Tuning a nanobody against a putative transcription regulator

The target is a putative transcription regulator protein from an uncultured delta proteobacterium.

Target sequence: MYINSIERPQSLTEIAADRLRTAITEGTFSMGQPLSENMLANLFNISKTPIKQALTELRNEGLVVIVPQKGTYVFTATPEDLHQMTELREALEVKGLHCAFARNRKKLVSDLDYIYKHMLRTREEGDTLEYLRLDALFHQSIMTLSANEYLLAAYKLIAVKARAMLFHLSDRPLERKEHFEEHGLIMESLKKGDVETAAAVLRKHVYRHSHIDFSRLDDVSLHNEPLAADRIR

Starting nanobody, numbered sequentially along the chain: DVQLQASGGGSVQAGGSLRLSCVASQNIFFFAELGWYRQVPGSQRERVALIYNRYLDYAGSVEGRFTISRDNAKNSIYLQMNNLKPEDSAVYYCRATLFKDYWGQGTQVTVSS

This is the structural model for those sequences.
């Protein structure tokens, strides 16, 4: 928790960064797309200074590449990049769950149950934006309650880019019925004290969103490629 | 200093259609969370439709009948309301949230049976 925990209104830079982050992670801007500071300042109706600061923040998160004297571009990633990122996510989230259960079981169950119940209501009401926010909070809460600052720091380094890769390379993974049902199974297992079943479901859950169903994609580059050698990199 | 102007309300028979418009005085809609809300006197304002980035959400009571859309070139958002029912009668407000929360002044929709 930050020492300066007094809640305050977000600055223009913080708001711009949040909206750009969402636009990039949810595919409003394509991978590799140039992002002009002039264009962004116009679309936000603010000056370039907070835009430039916001882009620097996004570069630090891996969402943009700033090429001096050439411009700023949205990140690029391949299906193999997503697969490798998912391997890291599995290692961090499954370990985080075991740590959280061992160290903060009561609060873990209480906090995740609260989030899960709100996810259910949000899904029934069709509030997709709130559902996505609650999903992110569910996974983040596991990592926070792990009581391992190095694990949490490692997770924070990759979490935003991992979600961005998922949305750019997978077909609407967070809207699937199985995605919500897996949260329910995790919660049922944790309430029963069965962390090993919860971990198995979480592992499956994380990998479910890394898969690209090539049978559903009409991408010429994917249609005729050999399955093995170029995709394993 | 950003103002939202809602229009397009009126009276219509049940089963009819109306299209609401909301125009912003400045270019703020591209990154904003945009929505239409409605309020019946004595009740809380309820969300009817929302658009944010690629996501569209509708209240269950209007899904399939109402369509939210936007035209960024005209700084406008719209609510197409089809197959209107008497229970859709309310004051409709457009909303945009970016650096702060902007509300239109509302437009009255009245649906007679």
């Amino acid at each position: 928790m930050y020492i300066n925990s007094i809640e305050r209104p977000q600055s223009l830079t913080e708001i711009a960064a949040d909206r750009l982050r969402t636009a990039i992670t949810e595919g409003t801007f394509s991978m590799g797309q140039p992002l002009s500071e002039n264009m962004l300042a116009n679309l936000f109706n603010i000056s370039k200074t907070p835009i430039k600061q916001a882009l620097t923040e996004l570069r630090n998160e891996g969402l943009v590449v700033i090429v001096p004297q050439k411009g700023t571009y949205v990140f690029t990633a391949t299906p193999e990049d997503l697969h490798q990122m998912t391997e890291l996510r599995e290692a961090l989230e499954v370990k985080g769950l075991h740590c959280a259960f061992a160290r903060n079981r009561k609060k873990l169950v209480s906090d995740l149950d609260y989030i899960y119940k709100h996810m259910l209501r949000t899904r029934e009401e069709g509030d997709t934006l709130e559902y996505l926010r609650l999903d992110a909070l569910f996974h983040q809460s596991i990592m926070t309650l792990s009581a391992n600052e190095y694990l949490l720091a490692a997770y924070k380094l990759i979490a935003v880019k991992a979600r961005a890769m998922l949305f750019h390379l997978s077909d609407r993974p967070l809207e699937r019925k199985e995605h919500f049902e897996e949260h329910g199974l995790i919660m049922e297992s944790l309430k029963k004290g069965d962390v090993e079943t919860a971990a198995a479901v979480l592992r499956k859950h994380v990998y479910r969103h890394s898969h690209i169903d090539f049978s559903r994609l009409d991408d010429v580059s994917l249609h005729n490629e050999p399955l093995a050698a170029d995709r394993i990199r | 200093d950003v103002q939202l102007q809602a229009s397009g309300g009126g009276s219509v028979q049940a089963g009819g259609s109306l299209r609401l418009s909301c125009v912003a005085s400045q270019n703020i809609f591209f990154f904003a969370e945009l929505g239409w809300y409605r309020q019946v006197p004595g009740s809380q304002r309820e969300r009817v439709a929302l658009i944010y980035n690629r996501y569209l959400d509708y209240a269950g009571s209007v899904e399939g009948r109402f369509t939210i859309s936007r035209d960024n070139a005209k700084n406008s958002i719209y609510l197409q309301m089809n197959n209107l029912k008497p229970e859709d009668s309310a004051v409709y407000y457009c909303r945009a949230t970016l650096f702060k929360d902007y509300w239109g002044q509302g437009t009255q929709v009245t649906v007679s049976s």

All structures and effects described here come from computation, and none has been measured in an experiment.

What happens when Y55R and D57R put two arginines into the binder's CDR2 loop?

Result: Predicted binding is stronger, and this variant becomes the reference, the design that new substitutions are made on and compared with. Tyr55 lay against target Glu26, Thr128, Leu129 and Leu132. Arg55 stays on Leu129, hydrogen bonds to its backbone and forms salt bridges with Glu26 and Glu130, despite coming close to the target's Arg133 and Arg163. Arg57 finds no steady partner, but the negative charge that Asp57 held near target Asp127 is gone. Either the new bridges or the relief of that repulsion could explain the gain.

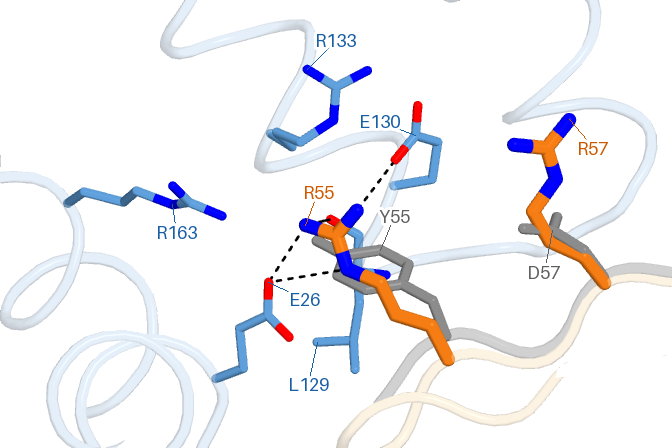
Y55R and D57R near target Glu26, Leu129 and Glu130, with the old binder overlaid on the new pose, old side chains gray, new ones orange and target residues blue. In every panel, a dashed line is a polar contact in that particular model; the text follows the consensus of the predictions, so the two can differ.

How does lysine fare elsewhere in CDR2, with Y52K?

Result: The variant comes out far behind in the prediction. Tyr52 rests against target Arg19 and Thr22 and hydrogen bonds to the latter. Lysine gives no reliable model of the complex, so the cause can only be inferred: it removes the ring and would bring a positive charge close to Arg19.

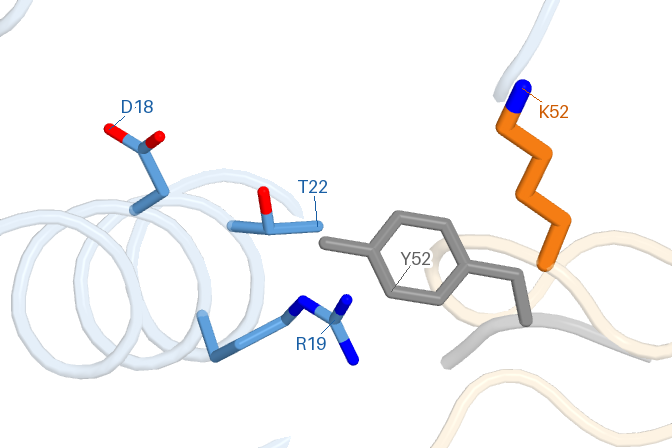
Y52K overlaid on the reference pose beside target Asp18, Arg19 and Thr22.

What about Y52V together with R55Q?

Result: This pair is expected to reduce affinity greatly, and no dependable binding arrangement emerges. Valine cannot make Tyr52's hydrogen bond to target Thr22, and neutral glutamine cannot make Arg55's salt bridges to Glu26 and Glu130. Either loss may contribute.

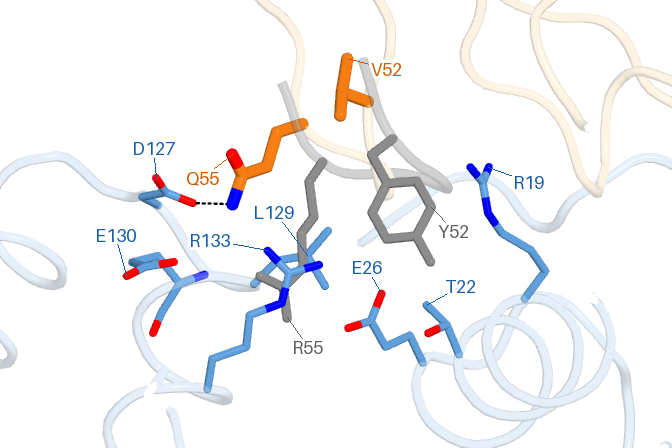
Y52V and R55Q with target Arg19, Thr22, Glu26 and Glu130.

What if F31V shrinks a side chain in CDR1 while F99W enlarges one in CDR3?

Result: Predicted binding is much weaker. In the reference, Phe31 sits in a largely hydrophobic pocket formed by target Arg19, Leu20, Phe29, Leu40, Leu43 and Phe44, while Phe99 covers Leu12, Ile15, Phe44 and Ile46. Valine may leave the pocket underfilled and tryptophan may crowd the neighboring patch, but the variant's placement is too uncertain to tell.

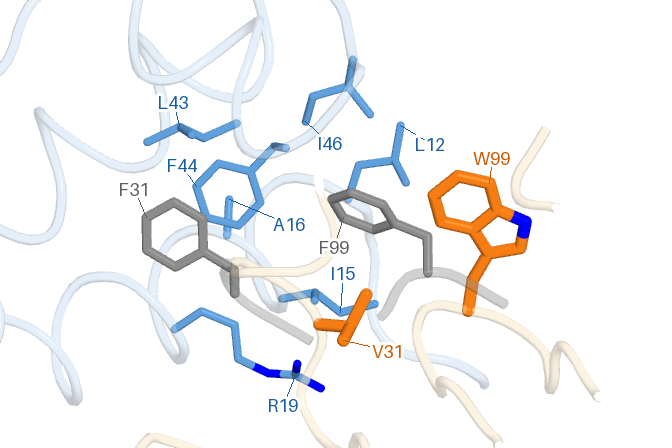
F31V and F99W on the reference pose, among target Leu12, Ile15, Arg19, Leu43 and Phe44.

How does the design respond to F31W combined with Y52G?

Result: It falls far behind in the prediction, with no trustworthy pose. Tryptophan's double ring may be too large for the pocket around binder position 31. Glycine, meanwhile, removes the entire side chain that met target Arg19 and Thr22 and could loosen CDR2. This step cannot separate the two effects.

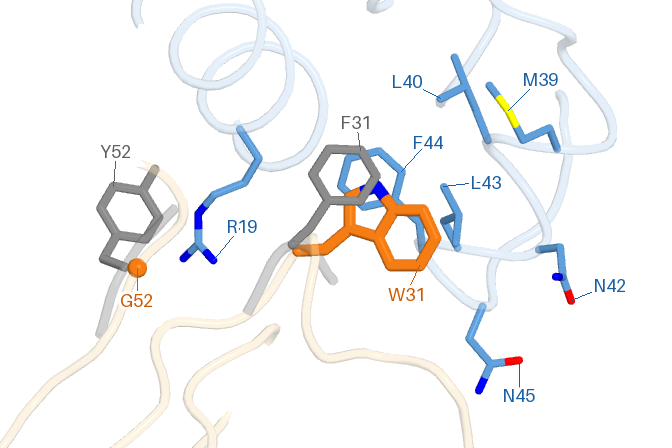
F31W and Y52G superimposed on the reference pose, with target Arg19, Leu40, Leu43 and Phe44.

What does trimming one carbon from CDR1 with I28V do?

Result: Predicted binding is essentially unchanged, and the reference keeps Ile28. Isoleucine leans on target Asn45, whereas the shorter valine only grazes it. Binder Arg55 also moves out of range of target Arg163, with no evident net benefit. A small hydrophobic contact with a polar loop residue probably contributes little here.

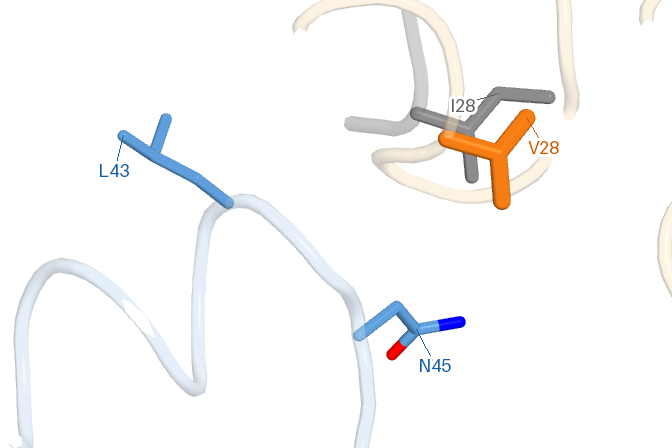
I28V next to target Leu43 and Asn45.

And a larger aromatic ring in the same loop, F30W?

Result: The substitution is expected to reduce affinity. Phe30 nestles against target Thr28, Phe29 and Leu43. Trp30 keeps Leu43 but trades the others for Arg231, near the end of the target chain. The bigger ring apparently fits the original spot less well, and its new contact does not seem to compensate.

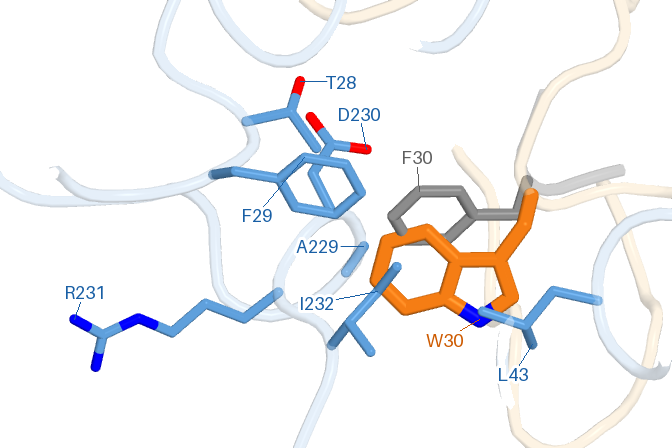
F30W with target Thr28, Phe29, Leu43 and Arg231.

What comes of swapping a CDR3 leucine for its isomer, L98I?

Result: Predicted binding is far weaker. Leu98 lies against target Arg19 and Phe44, and the isoleucine variant cannot be placed with confidence, so there are no new contacts to explain so large a drop. Isoleucine branches closer to the backbone, which might disturb the local fit or the loop that presents Phe99.

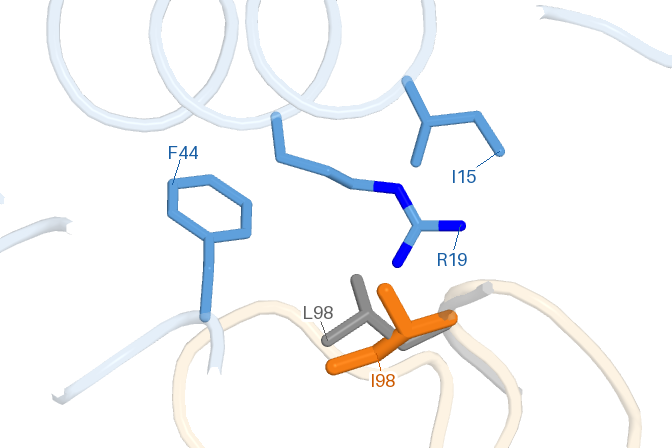
L98I laid over the reference pose near target Ile15, Arg19 and Phe44.

How do two conservative CDR2 substitutions, L56I and R57K, play out?

Result: The pair comes out ahead in the prediction, and both enter the reference. Neither leucine nor isoleucine at position 56 touches the target consistently. Lys57, however, forms a salt bridge with target Asp127 that Arg57 did not make. That bridge is the likeliest source of the gain, although an effect of Ile56 on loop shape cannot be excluded.

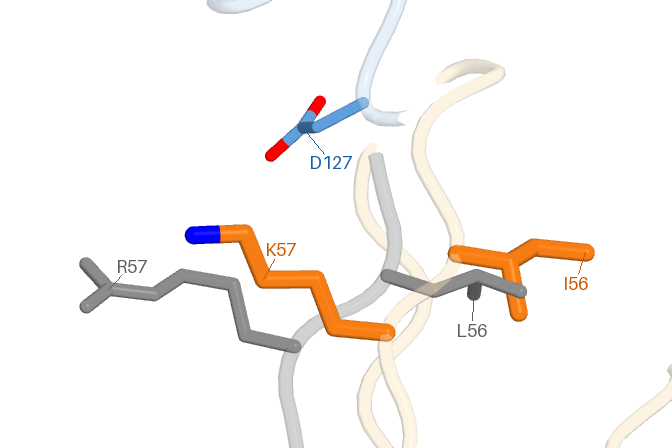
L56I and R57K with target Asp127.

What happens when adjacent CDR1 residues change together, as F30L and F31Y?

Result: A large loss of affinity is expected, and the modelled complex is unreliable. Leucine offers less flat surface to target Thr28, Phe29 and Leu43 than Phe30 did. Tyrosine would push a hydroxyl into the greasy pocket around position 31, which is costly without a hydrogen bond partner. Either could be responsible.

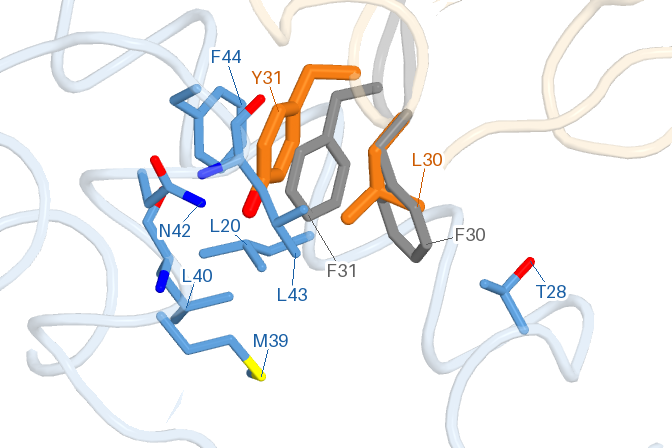
F30L and F31Y on the reference pose, with target Leu20, Thr28, Leu40, Leu43 and Phe44.

What is the effect of N53A in CDR2 alongside F99L in CDR3?

Result: Predicted binding is weaker. Asn53 touched target Thr22 and hydrogen bonded to Glu26 and Thr28, all of which alanine merely brushes. Leu99 holds on to target Ile15 and Ile46 but loses Leu12 and Phe44. Binder Asn27 also gives up its hydrogen bond to the backbone of target Asn42. With the interface thinning in several places, neither substitution can be singled out.

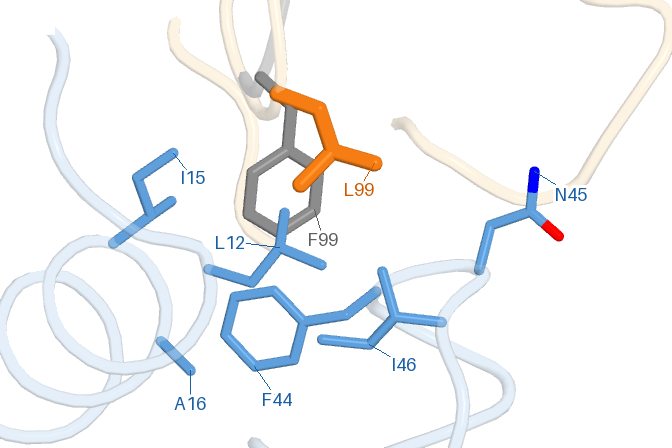
F99L amid target Leu12, Ile15, Phe44 and Ile46.

What if position 55 becomes aromatic again, through R55F?

Result: This step is expected to enhance affinity, and Phe55 joins the reference. Arg55's salt bridges to target Glu26 and Glu130 disappear, as does its closeness to the like-charged Arg133. The ring settles against Glu26, Thr128, Leu129 and Leu132, just as the original tyrosine did.

Its neighbors adjust too. Binder Arg54 now forms a salt bridge with target Glu26 and contacts Phe167, though it sits near Arg172, while binder Asn53 loses its hydrogen bond to Glu26. A plausible reading is that phenylalanine suits the leucine-rich surface while Arg54 takes over the charge pairing.

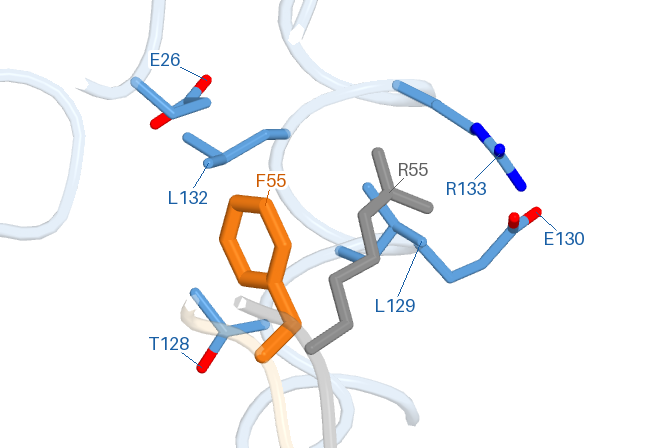
R55F beside target Glu26, Thr128, Leu129 and Leu132.

Where does the combination of Y52F and F55P land?

Result: It lands far behind the reference in the prediction, without a credible binding pose. Phe52 lacks the hydroxyl for bonding to target Thr22. Proline removes the aromatic ring that covered target Leu129 and Leu132 and also constrains the backbone, which could distort CDR2.

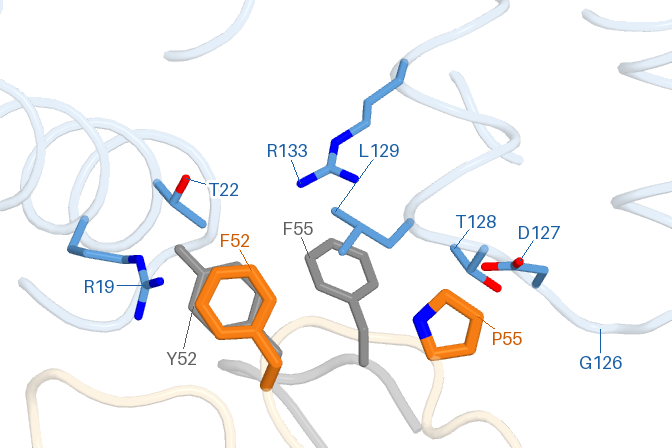
Y52F and F55P overlaid on the reference pose, with target Arg19, Thr22, Thr128 and Leu129.

And if Y52F is paired with I56V instead?

Result: Predicted binding is weaker than for the reference. Phe52 retains the contacts with target Arg19, Thr22 and Leu129 but loses the hydrogen bond to Thr22. Val56, like Ile56 in the reference, only skims target Gly126, and binder Arg54 slips off target Phe167. The missing hydroxyl is a likely cause, though it is not isolated. The milder loss also suggests that proline did much of the damage in the previous step.

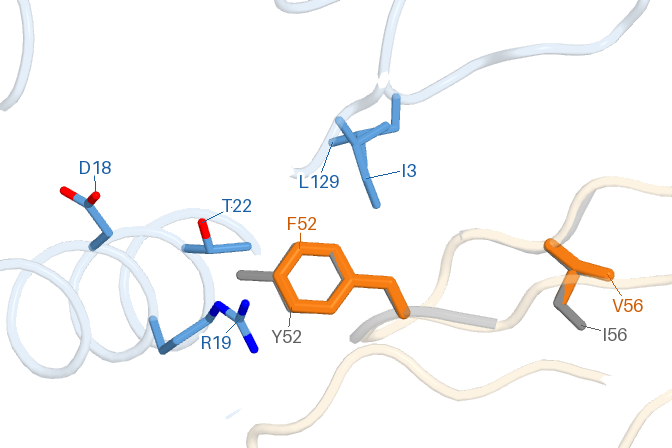
Y52F and I56V with target Arg19, Thr22 and Leu129.

How do the more polar side chains of Y52D and F99H perform?

Result: They are expected to reduce affinity sharply, and the binder's position becomes uncertain. Aspartate might in principle attract target Arg19, but it lacks tyrosine's reach and packing surface. Histidine is probably a poorer match than Phe99 for the nonpolar patch of target Leu12, Ile15, Phe44 and Ile46. Neither substitution is kept.

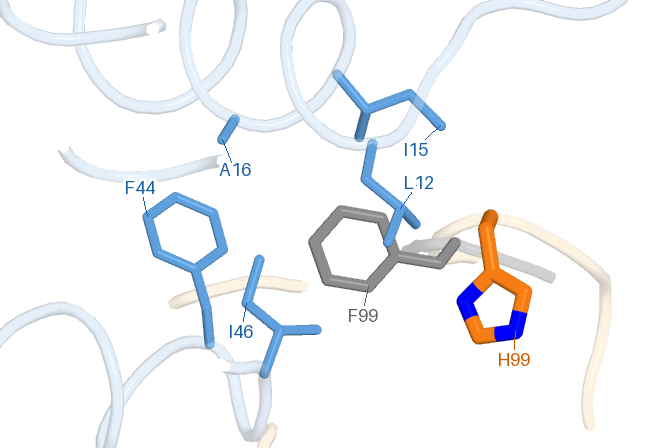
F99H on the reference pose, facing target Leu12, Ile15, Phe44 and Ile46.

The best design overall is the one reached with R55F. It differs from the start by Y55F, L56I and D57K, its predicted binding is much stronger, and its interface is modelled with confidence.

Final sequence: DVQLQASGGGSVQAGGSLRLSCVASQNIFFFAELGWYRQVPGSQRERVALIYNRFIKYAGSVEGRFTISRDNAKNSIYLQMNNLKPEDSAVYYCRATLFKDYWGQGTQVTVSS

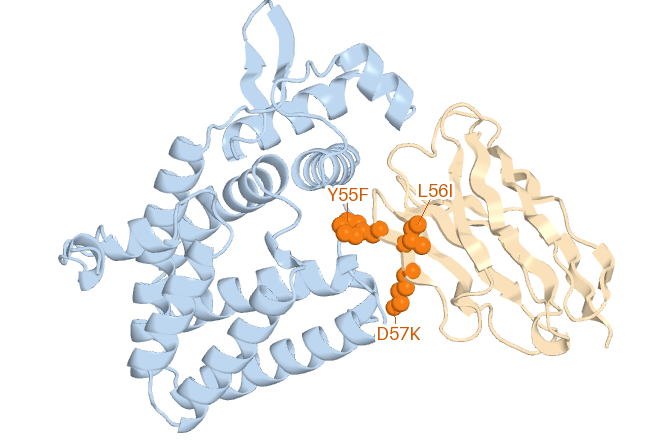
The whole final complex, with the target pale blue, the binder pale orange and the side chains of Y55F, L56I and D57K as orange spheres.

What the predictions favor against this target is closely fitted hydrophobic packing supported by matched polar groups. Binder Phe31 fills the pocket around target Leu20, Leu40 and Phe44, with Phe30 alongside, while Leu98 and Phe99 cover the adjoining surface. Position 52 appears to want tyrosine, with both a ring for target Arg19 and a hydroxyl for Thr22. Further along CDR2, the favored design has Asn53 hydrogen bonding to target Thr28, Arg54 pairing with Glu26 and Glu175, Phe55 lying on Leu129 and Leu132, and Lys57 pairing with Asp127. Phenylalanine outperforms arginine at position 55, but it is never compared with tyrosine on its own.

The predictions argue against tryptophan at binder position 30, isoleucine at 98 and, less directly, a negative charge at 57. Every variant that alters Phe31, Tyr52 or Phe99 also falls behind, although most of that evidence comes from paired substitutions. Position 28 tolerates valine, but at the main packing positions it appears safest to preserve side chain shape as well as hydrophobic character.